User: The target is a bacterial Stage 0 sporulation protein A homolog.

Target sequence: MNILVMDDEEEICKIFINWLSAEGHKVKSVLTGREAIELVKNEYFNVAFLDIIMPGIPGNIVLEEIKKISPETKVVMITGKLMNDYLLNKLIQKGAYGCIQKPFGIEEIKETLV

Starting binder: QSNEAREKFEKLSPEEKEFYKDPSAWKKRLKELGLSDDDIEMIEIVAKEIDGEDPYYTIFSIVDFFEEKKRNQ

The two are predicted to dock like this:
Amino acid sequence: MNILVMDDEEEICKIFINWLSAEGHKVKSVLTGREAIELVKNEYFNVAFLDIIMPGIPGNIVLEEIKKISPETKVVMITGKLMNDYLLNKLIQKGAYGCIQKPFGIEEIKETLV
Amino acid sequence: QSNEAREKFEKLSPEEKEFYKDPSAWKKRLKELGLSDDDIEMIEIVAKEIDGEDPYYTIFSIVDFFEEKKRNQ
Repeated sequence: MNILVMDDEEEICKIFINWLSAEGHKVKSVLTGREAIELVKNEYFNVAFLDIIMPGIPGNIVLEEIKKISPETKVVMITGKLMNDYLLNKLIQKGAYGCIQKPFGIEEIKETLV
Repeated sequence: QSNEAREKFEKLSPEEKEFYKDPSAWKKRLKELGLSDDDIEMIEIVAKEIDGEDPYYTIFSIVDFFEEKKRNQ
């Protein structure tokens, strides 16, 4: 699959690239929301992993913009701690496919791709 | 992108900075830019998680994004 990863922490991006590329996926990572939105305008991704807590444009805004540009892209939110049910429900209503909570391992990522 | 938005915010006049510290003001502007009440509620929640109780840097970044988007339509 073609996979986008958005996280301002380079080490998180490296983790996604390492695991997903080993599974045979094509992975691109960006460190900002503006870069993520621009990249989706120019190429198709099957899945996008978006960190919510980002300096600048947060991931919930990026989710809505990506779903407008590419409705078929599955967007999975990454959280640094458990969000309350209200916020999770709102992300799902805005088109999020699912959510992964930090810290996470390969199994959490693989479950979102099934 | 965080540093760029912070630099832009710091160049604002004192009056302009106060706009982003006033929830009634920036919420009204986001409504004018087309965001729903639900969108604005989410924005406030997420901004507070990023910047704390007075999240004006994140609010500025979001408003600036939508203002730029309007200018490019």

Model: Every structure and binding outcome here is a computed prediction, with no experimental measurement behind it.

User: Do the binder swaps D38E and V46I leave the target held more firmly than the starting design, our parent sequence, does?

Model: No, less firmly, as predicted. Both sit in binder helix 4. E38 keeps the salt bridge to target K90, and I46, like valine, rests against target I52, P58 and N60, so the contacts don't explain the loss.

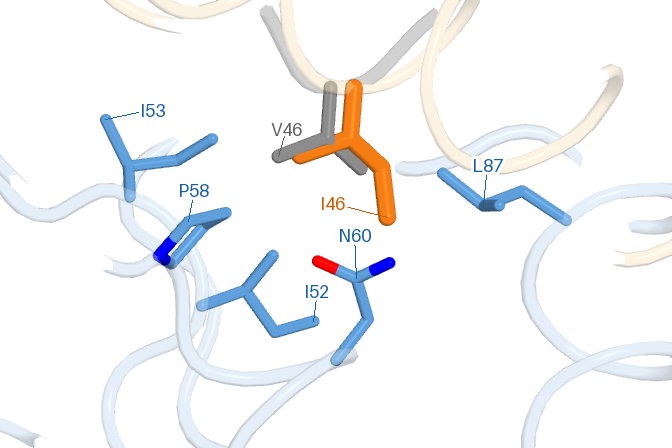
V46I near target I52, P58 and N60, with the old side chain gray, the new one orange and target residues blue. Only one of the repeated predictions is pictured each time, with dashes for its possible hydrogen bonds; the discussion ignores those that don't recur across predictions.

User: True or false: D38L with F66I is predicted to cost the binder some binding.

Model: True. Uncharged L38 cannot keep the salt bridge to target K90, and I66, in helix 5, loses phenylalanine's contact with target I61. Binder I62 picks up that residue, apparently without making up the difference.

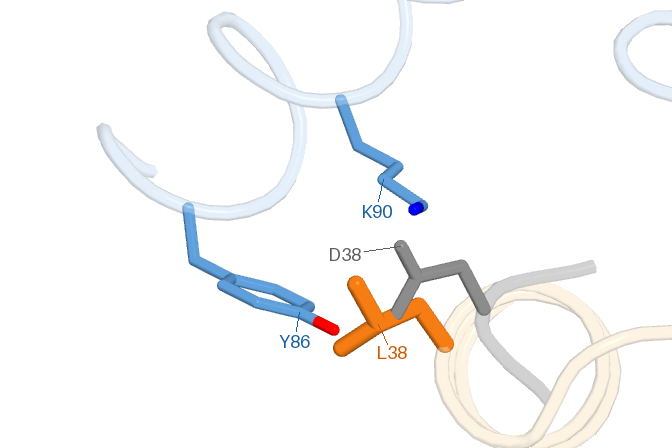
D38L beside target Y86 and K90.

User: Relative to the parent sequence, would M42I and K69E be expected to raise or lower binding?

Model: Lower it sharply, most likely, and no reliable complex emerges. In the parent, binder M42 lies among target N60, L87, K90 and L91, while K69 pairs with target E65. Reversing that charge could bring repulsion, though either swap may be responsible.

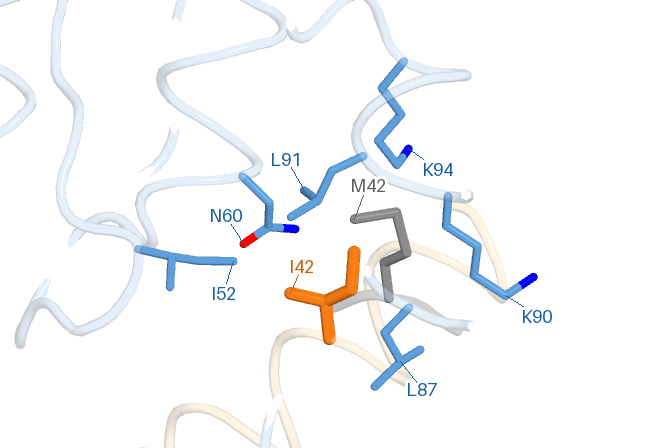
M42I among target N60, L87, K90 and L91.

User: Is the binder worse after A5S, D38E and V46I?

Model: Yes, it is predicted to bind worse. S5, in helix 1, only grazes target R34. E38 retains its salt bridge to target K90 but not its packing, and binder I50 leaves target P58. Adding A5S doesn't rescue the earlier pair.

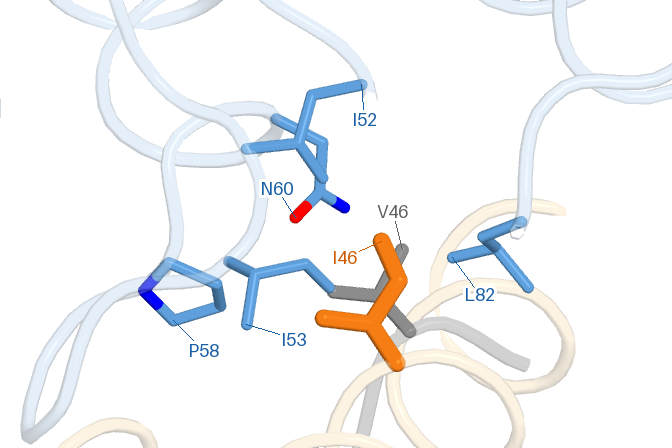
V46I near target I52, P58 and N60.

User: Rate Q1K with I62V as a modification to binding.

Model: Neutral, by prediction. The binder's first residue lets go of target T32, while the smaller V62 still reaches target P58. Binder T58 gains contact with that proline as I50 loses it, perhaps an even trade. The parent sequence stays.

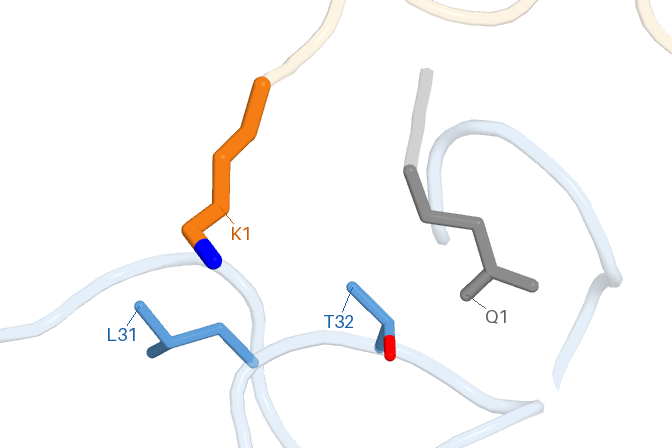
Q1K near target L31 and T32, with the old binder laid onto the new pose.

User: I'm curious whether E41L, M42L and T58N give a firmer hold on the target.

Model: No, the predicted hold is far weaker. L41 cannot make glutamate's hydrogen bond to target Y86, and binder I45 loses that ring too. L42 keeps target N60 and L87 but drops K90 and L91. A new hydrogen bond from N58, in helix 5, to the backbone of target G56 seems insufficient compensation.

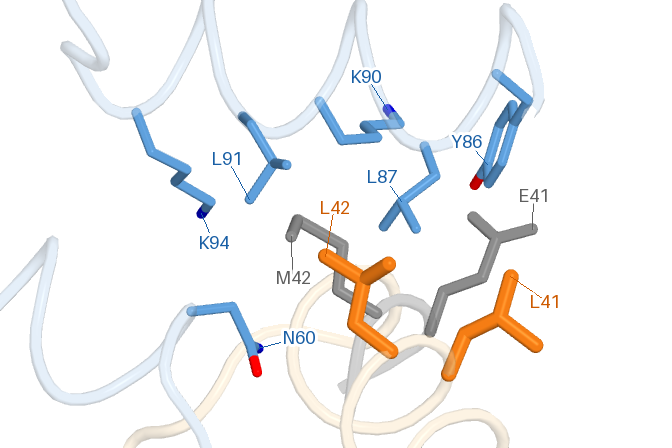
M42L and E41L near target Y86, L87 and K90.

User: True or false: S2I with V46A would cost binding.

Model: True, a large loss is predicted. Near the binder's tip, I2 merely brushes target P55, which serine lay against. A46 loses valine's close fit with target I52, P58 and N60. The binder repositions and its hydrogen bond to target Y86 breaks, possibly because alanine leaves that patch underfilled.

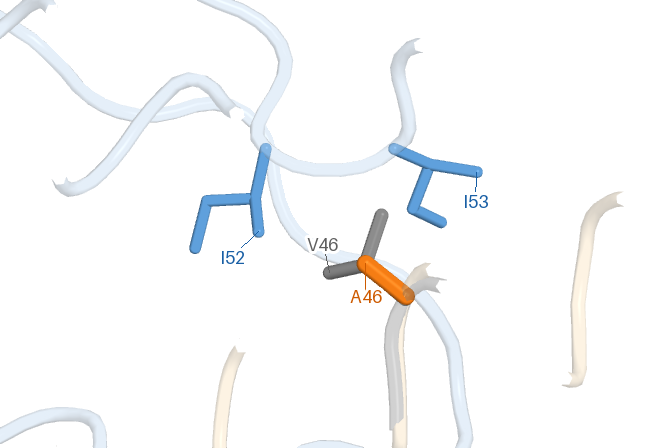
V46A near target I52 and I53, with the old binder laid onto the new pose.

User: Would E49N and F65E be expected to raise or lower binding?

Model: Lower it greatly, with no dependable placement of the binder. Binder E49 hardly meets target I53, but F65, in helix 5, nestles among target R34, I37, I57, I61 and E65. Putting a charge into that largely greasy site is the likelier culprit.

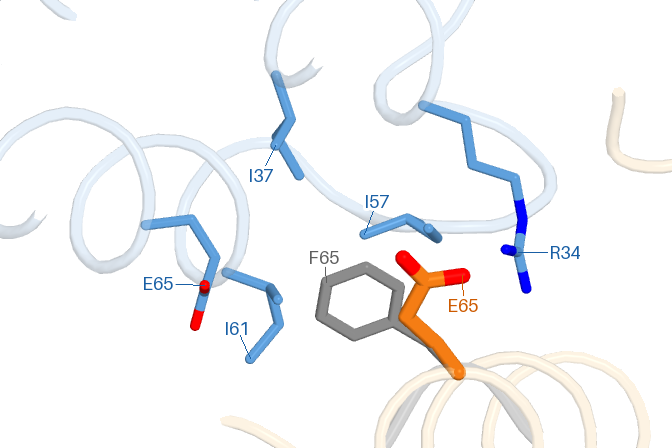
F65E among target R34, I37, I57, I61 and E65, with the mutant laid onto the parent's pose.

User: Does E41M with F66G make a worse binder?

Model: Yes, far worse in prediction, and its position is uncertain. The swaps remove the carboxylate that bonds to target Y86 and the ring that covers target I61. Glycine may also loosen helix 5.

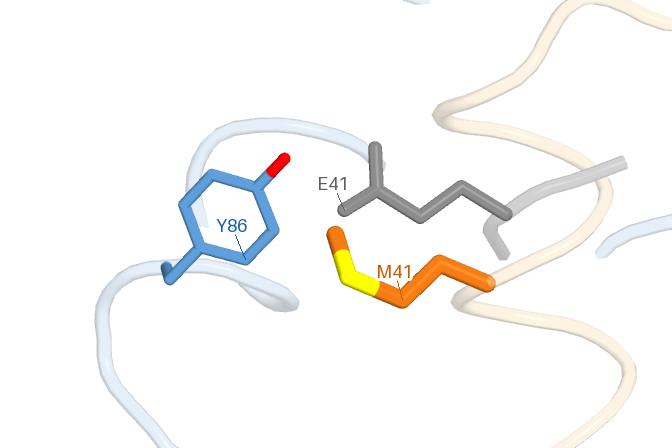
E41M beside target Y86.

User: How would you rate D22N with T58V?

Model: Very harmful, most likely, as no convincing complex is predicted. In the parent, binder loop residue D22 has no lasting contact with the target, and T58 only skims target G56 and P58. Those contacts don't account for such a loss.

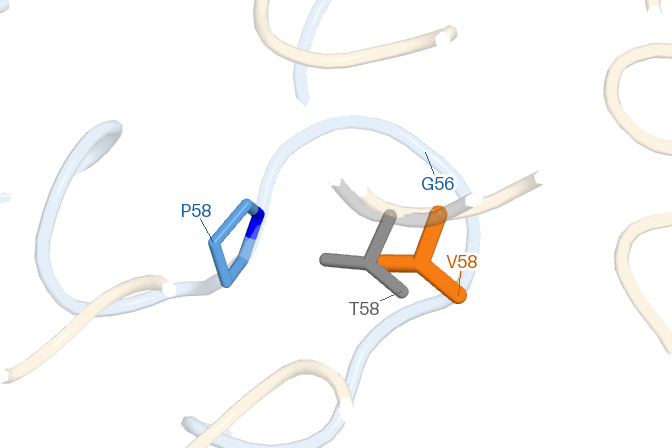
T58V near target G56 and P58.

User: Is the target bound more firmly after I43T, V46K and F65L?

Model: No, far less firmly by prediction, with no trustworthy arrangement. Polar T43 replaces an isoleucine that touches target I61, K46 brings charge to a site facing target I52 and P58, and L65 shrinks the broadest hydrophobic contact. Any of these could hurt.

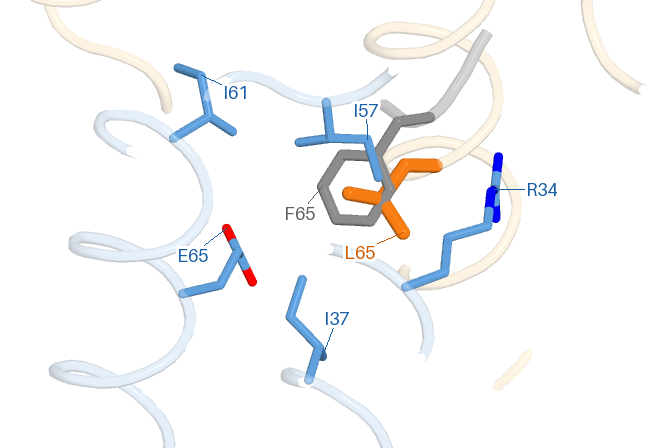
F65L among target R34, I37, I57, I61 and E65.

User: True or false: the mutant with D38Q, V46Y and K69T would lose binding.

Model: True, the expected loss is large and the binding mode unresolved. Neutral Q38 and T69 cannot form the parent's salt bridges to target K90 and E65, and tyrosine may be too bulky for valine's place.

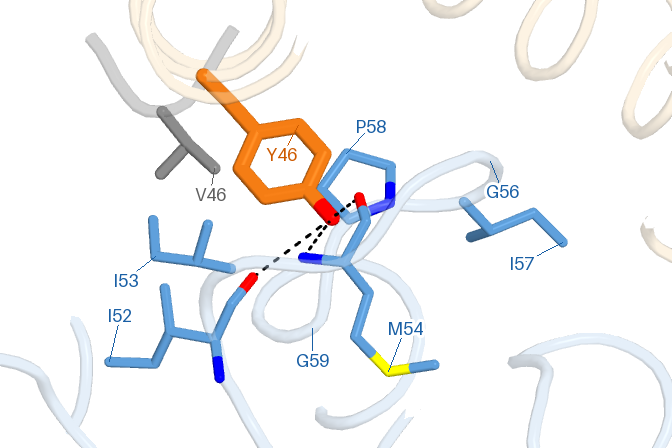
V46Y near target I52, I53 and P58.

User: Should Q1T, E41I and V46W raise or lower binding against the parent sequence?

Model: Lower it steeply, most likely, and the modelled placement can't be trusted. Binder Q1 originally touches target T32. I41 has no polar group for target Y86, and tryptophan may crowd target I52 and P58.

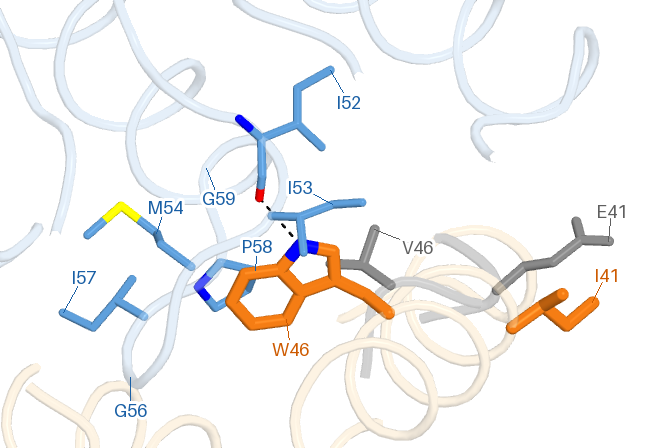
V46W and E41I, with target I52, I53 and P58 drawn.

User: Is the binder any worse with D39E and S61F?

Model: Yes, predicted binding is worse. E39, in helix 4, keeps the salt bridge to target K94 but now presses against the like-charged target E64. F61, in helix 5, meets target G56 just as serine does. Repulsion or excess bulk could be the cause.

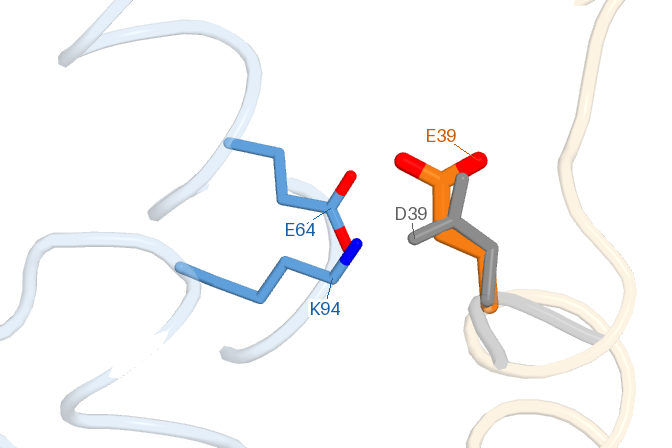
D39E with target E64 and K94.

User: Rate the combination of V46A, I50S and I59L.

Model: Harmful, most likely. A46 only brushes target I52 and I53, S50 gives up isoleucine's hold on target I53 and P58, and position 59 makes no steady contact either way. The modelled binder moves, parting D64 and F65 from target R34, so trimming helix 4 may unsettle helix 5 too.

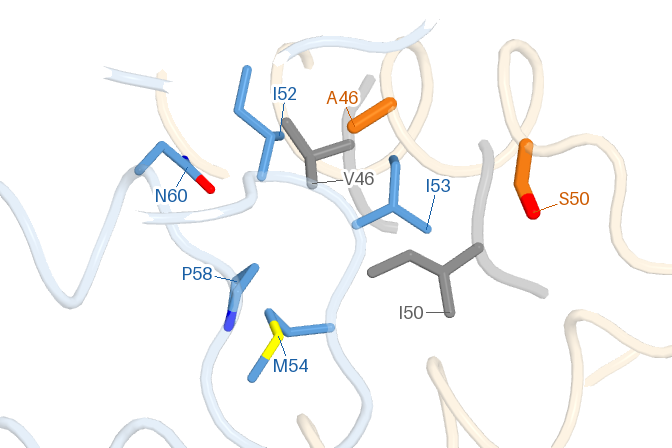
V46A and I50S near target I52, I53 and P58.

User: Do D39S, M42L and I43V hold the target more firmly than the parent sequence does?

Model: Yes, more firmly in the prediction, so this mutant becomes the parent sequence. S39 hydrogen bonds to target E64 and K94, and binder S36 also bonds to K94. L42 keeps only target K90, and V43 eases off target I61, which binder I62 now reaches. Removing aspartate's repulsion with E64 plausibly helps, but no mutant isolates it, and M42L has also appeared in a much poorer combination.

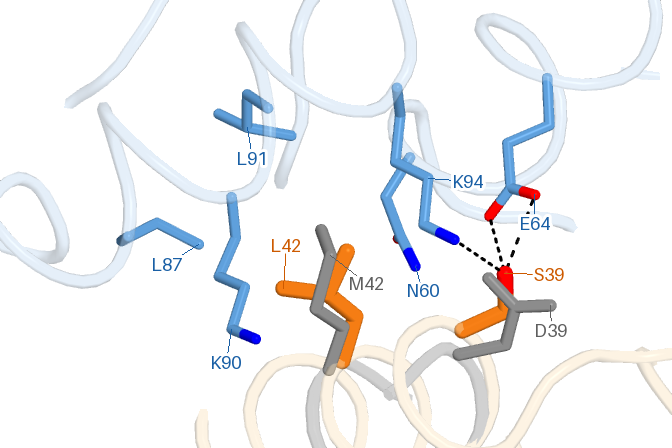
M42L and D39S near target E64, K90 and K94.

User: True or false: E49Q with I62A would cost this new parent some binding.

Model: True, a loss is predicted. Position 49, in helix 4, trades target L82 for I53. A62 still touches target P58 but no longer I61, and binder I50 slips off P58. Since valine was tolerated at 62 earlier, alanine may be too small.

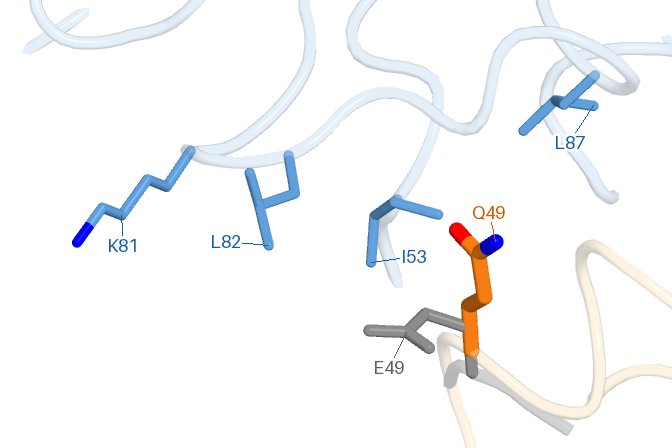
E49Q near target I53 and L82.

User: Would L42V, E49S and K69S be expected to raise or lower binding?

Model: Lower it, most likely. V42 exchanges target K90 for N60 and L87, S49 scarcely reaches target L82, and S69 forfeits the salt bridge to target E65. Binder S39 also loses its bond to target K94, so weaker polar anchoring may contribute.

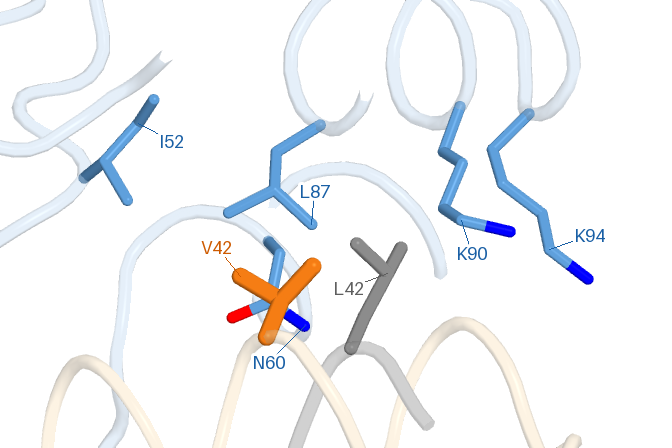
L42V among target N60, L87 and K90.

User: Is the binder worse after S2G and S61A?

Model: No, it is predicted to bind better, and both swaps are kept. G2 retains only a light touch on target P55, while A61 sits against target G56 as serine did. Alanine suits a helix and a close nonpolar fit, but the contacts don't reveal which swap helps.

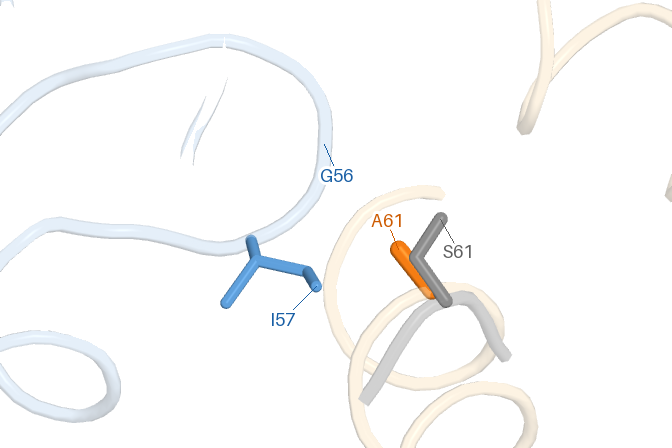
S61A beside target G56 and I57.

User: Which design comes out best, and what does this target want?

Model: That last mutant, carrying S2G, D39S, M42L, I43V and S61A, is predicted to bind far better than the starting design, with a confidently modelled interface.

Final binder: QGNEAREKFEKLSPEEKEFYKDPSAWKKRLKELGLSDDSIELVEIVAKEIDGEDPYYTIFAIVDFFEEKKRNQ

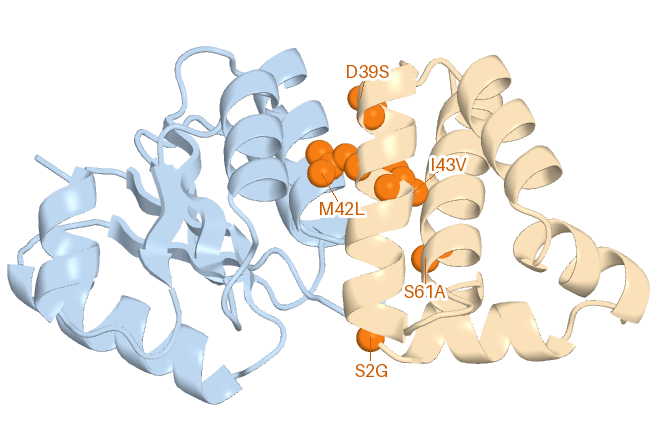
The whole final complex, with the target pale blue, the binder pale orange and side chains that differ from the start as orange spheres.

The predictions favor a hydrophobic center: binder V46 and I50 over target I52, I53 and P58, a branched side chain at 62, and aromatic F65 and F66 against target I61. They also favor small A61 facing target G56, with L42 and I45 resting on target K90 and Y86.

Around that center, the favored design pairs acidic binder D38 with target K90, D64 and E68 with target R34, and basic K69 with target E65. Binder E41 hydrogen bonds to target Y86, and neutral S39 bridges target E64 and K94.

Since the swaps always come in groups, the warnings are inferences. The predictions argue against changing valine's size or adding charge at 46, replacing the rings at 65 and 66, stripping the polar group from 41, removing the salt bridges, or pressing an acid against target E64.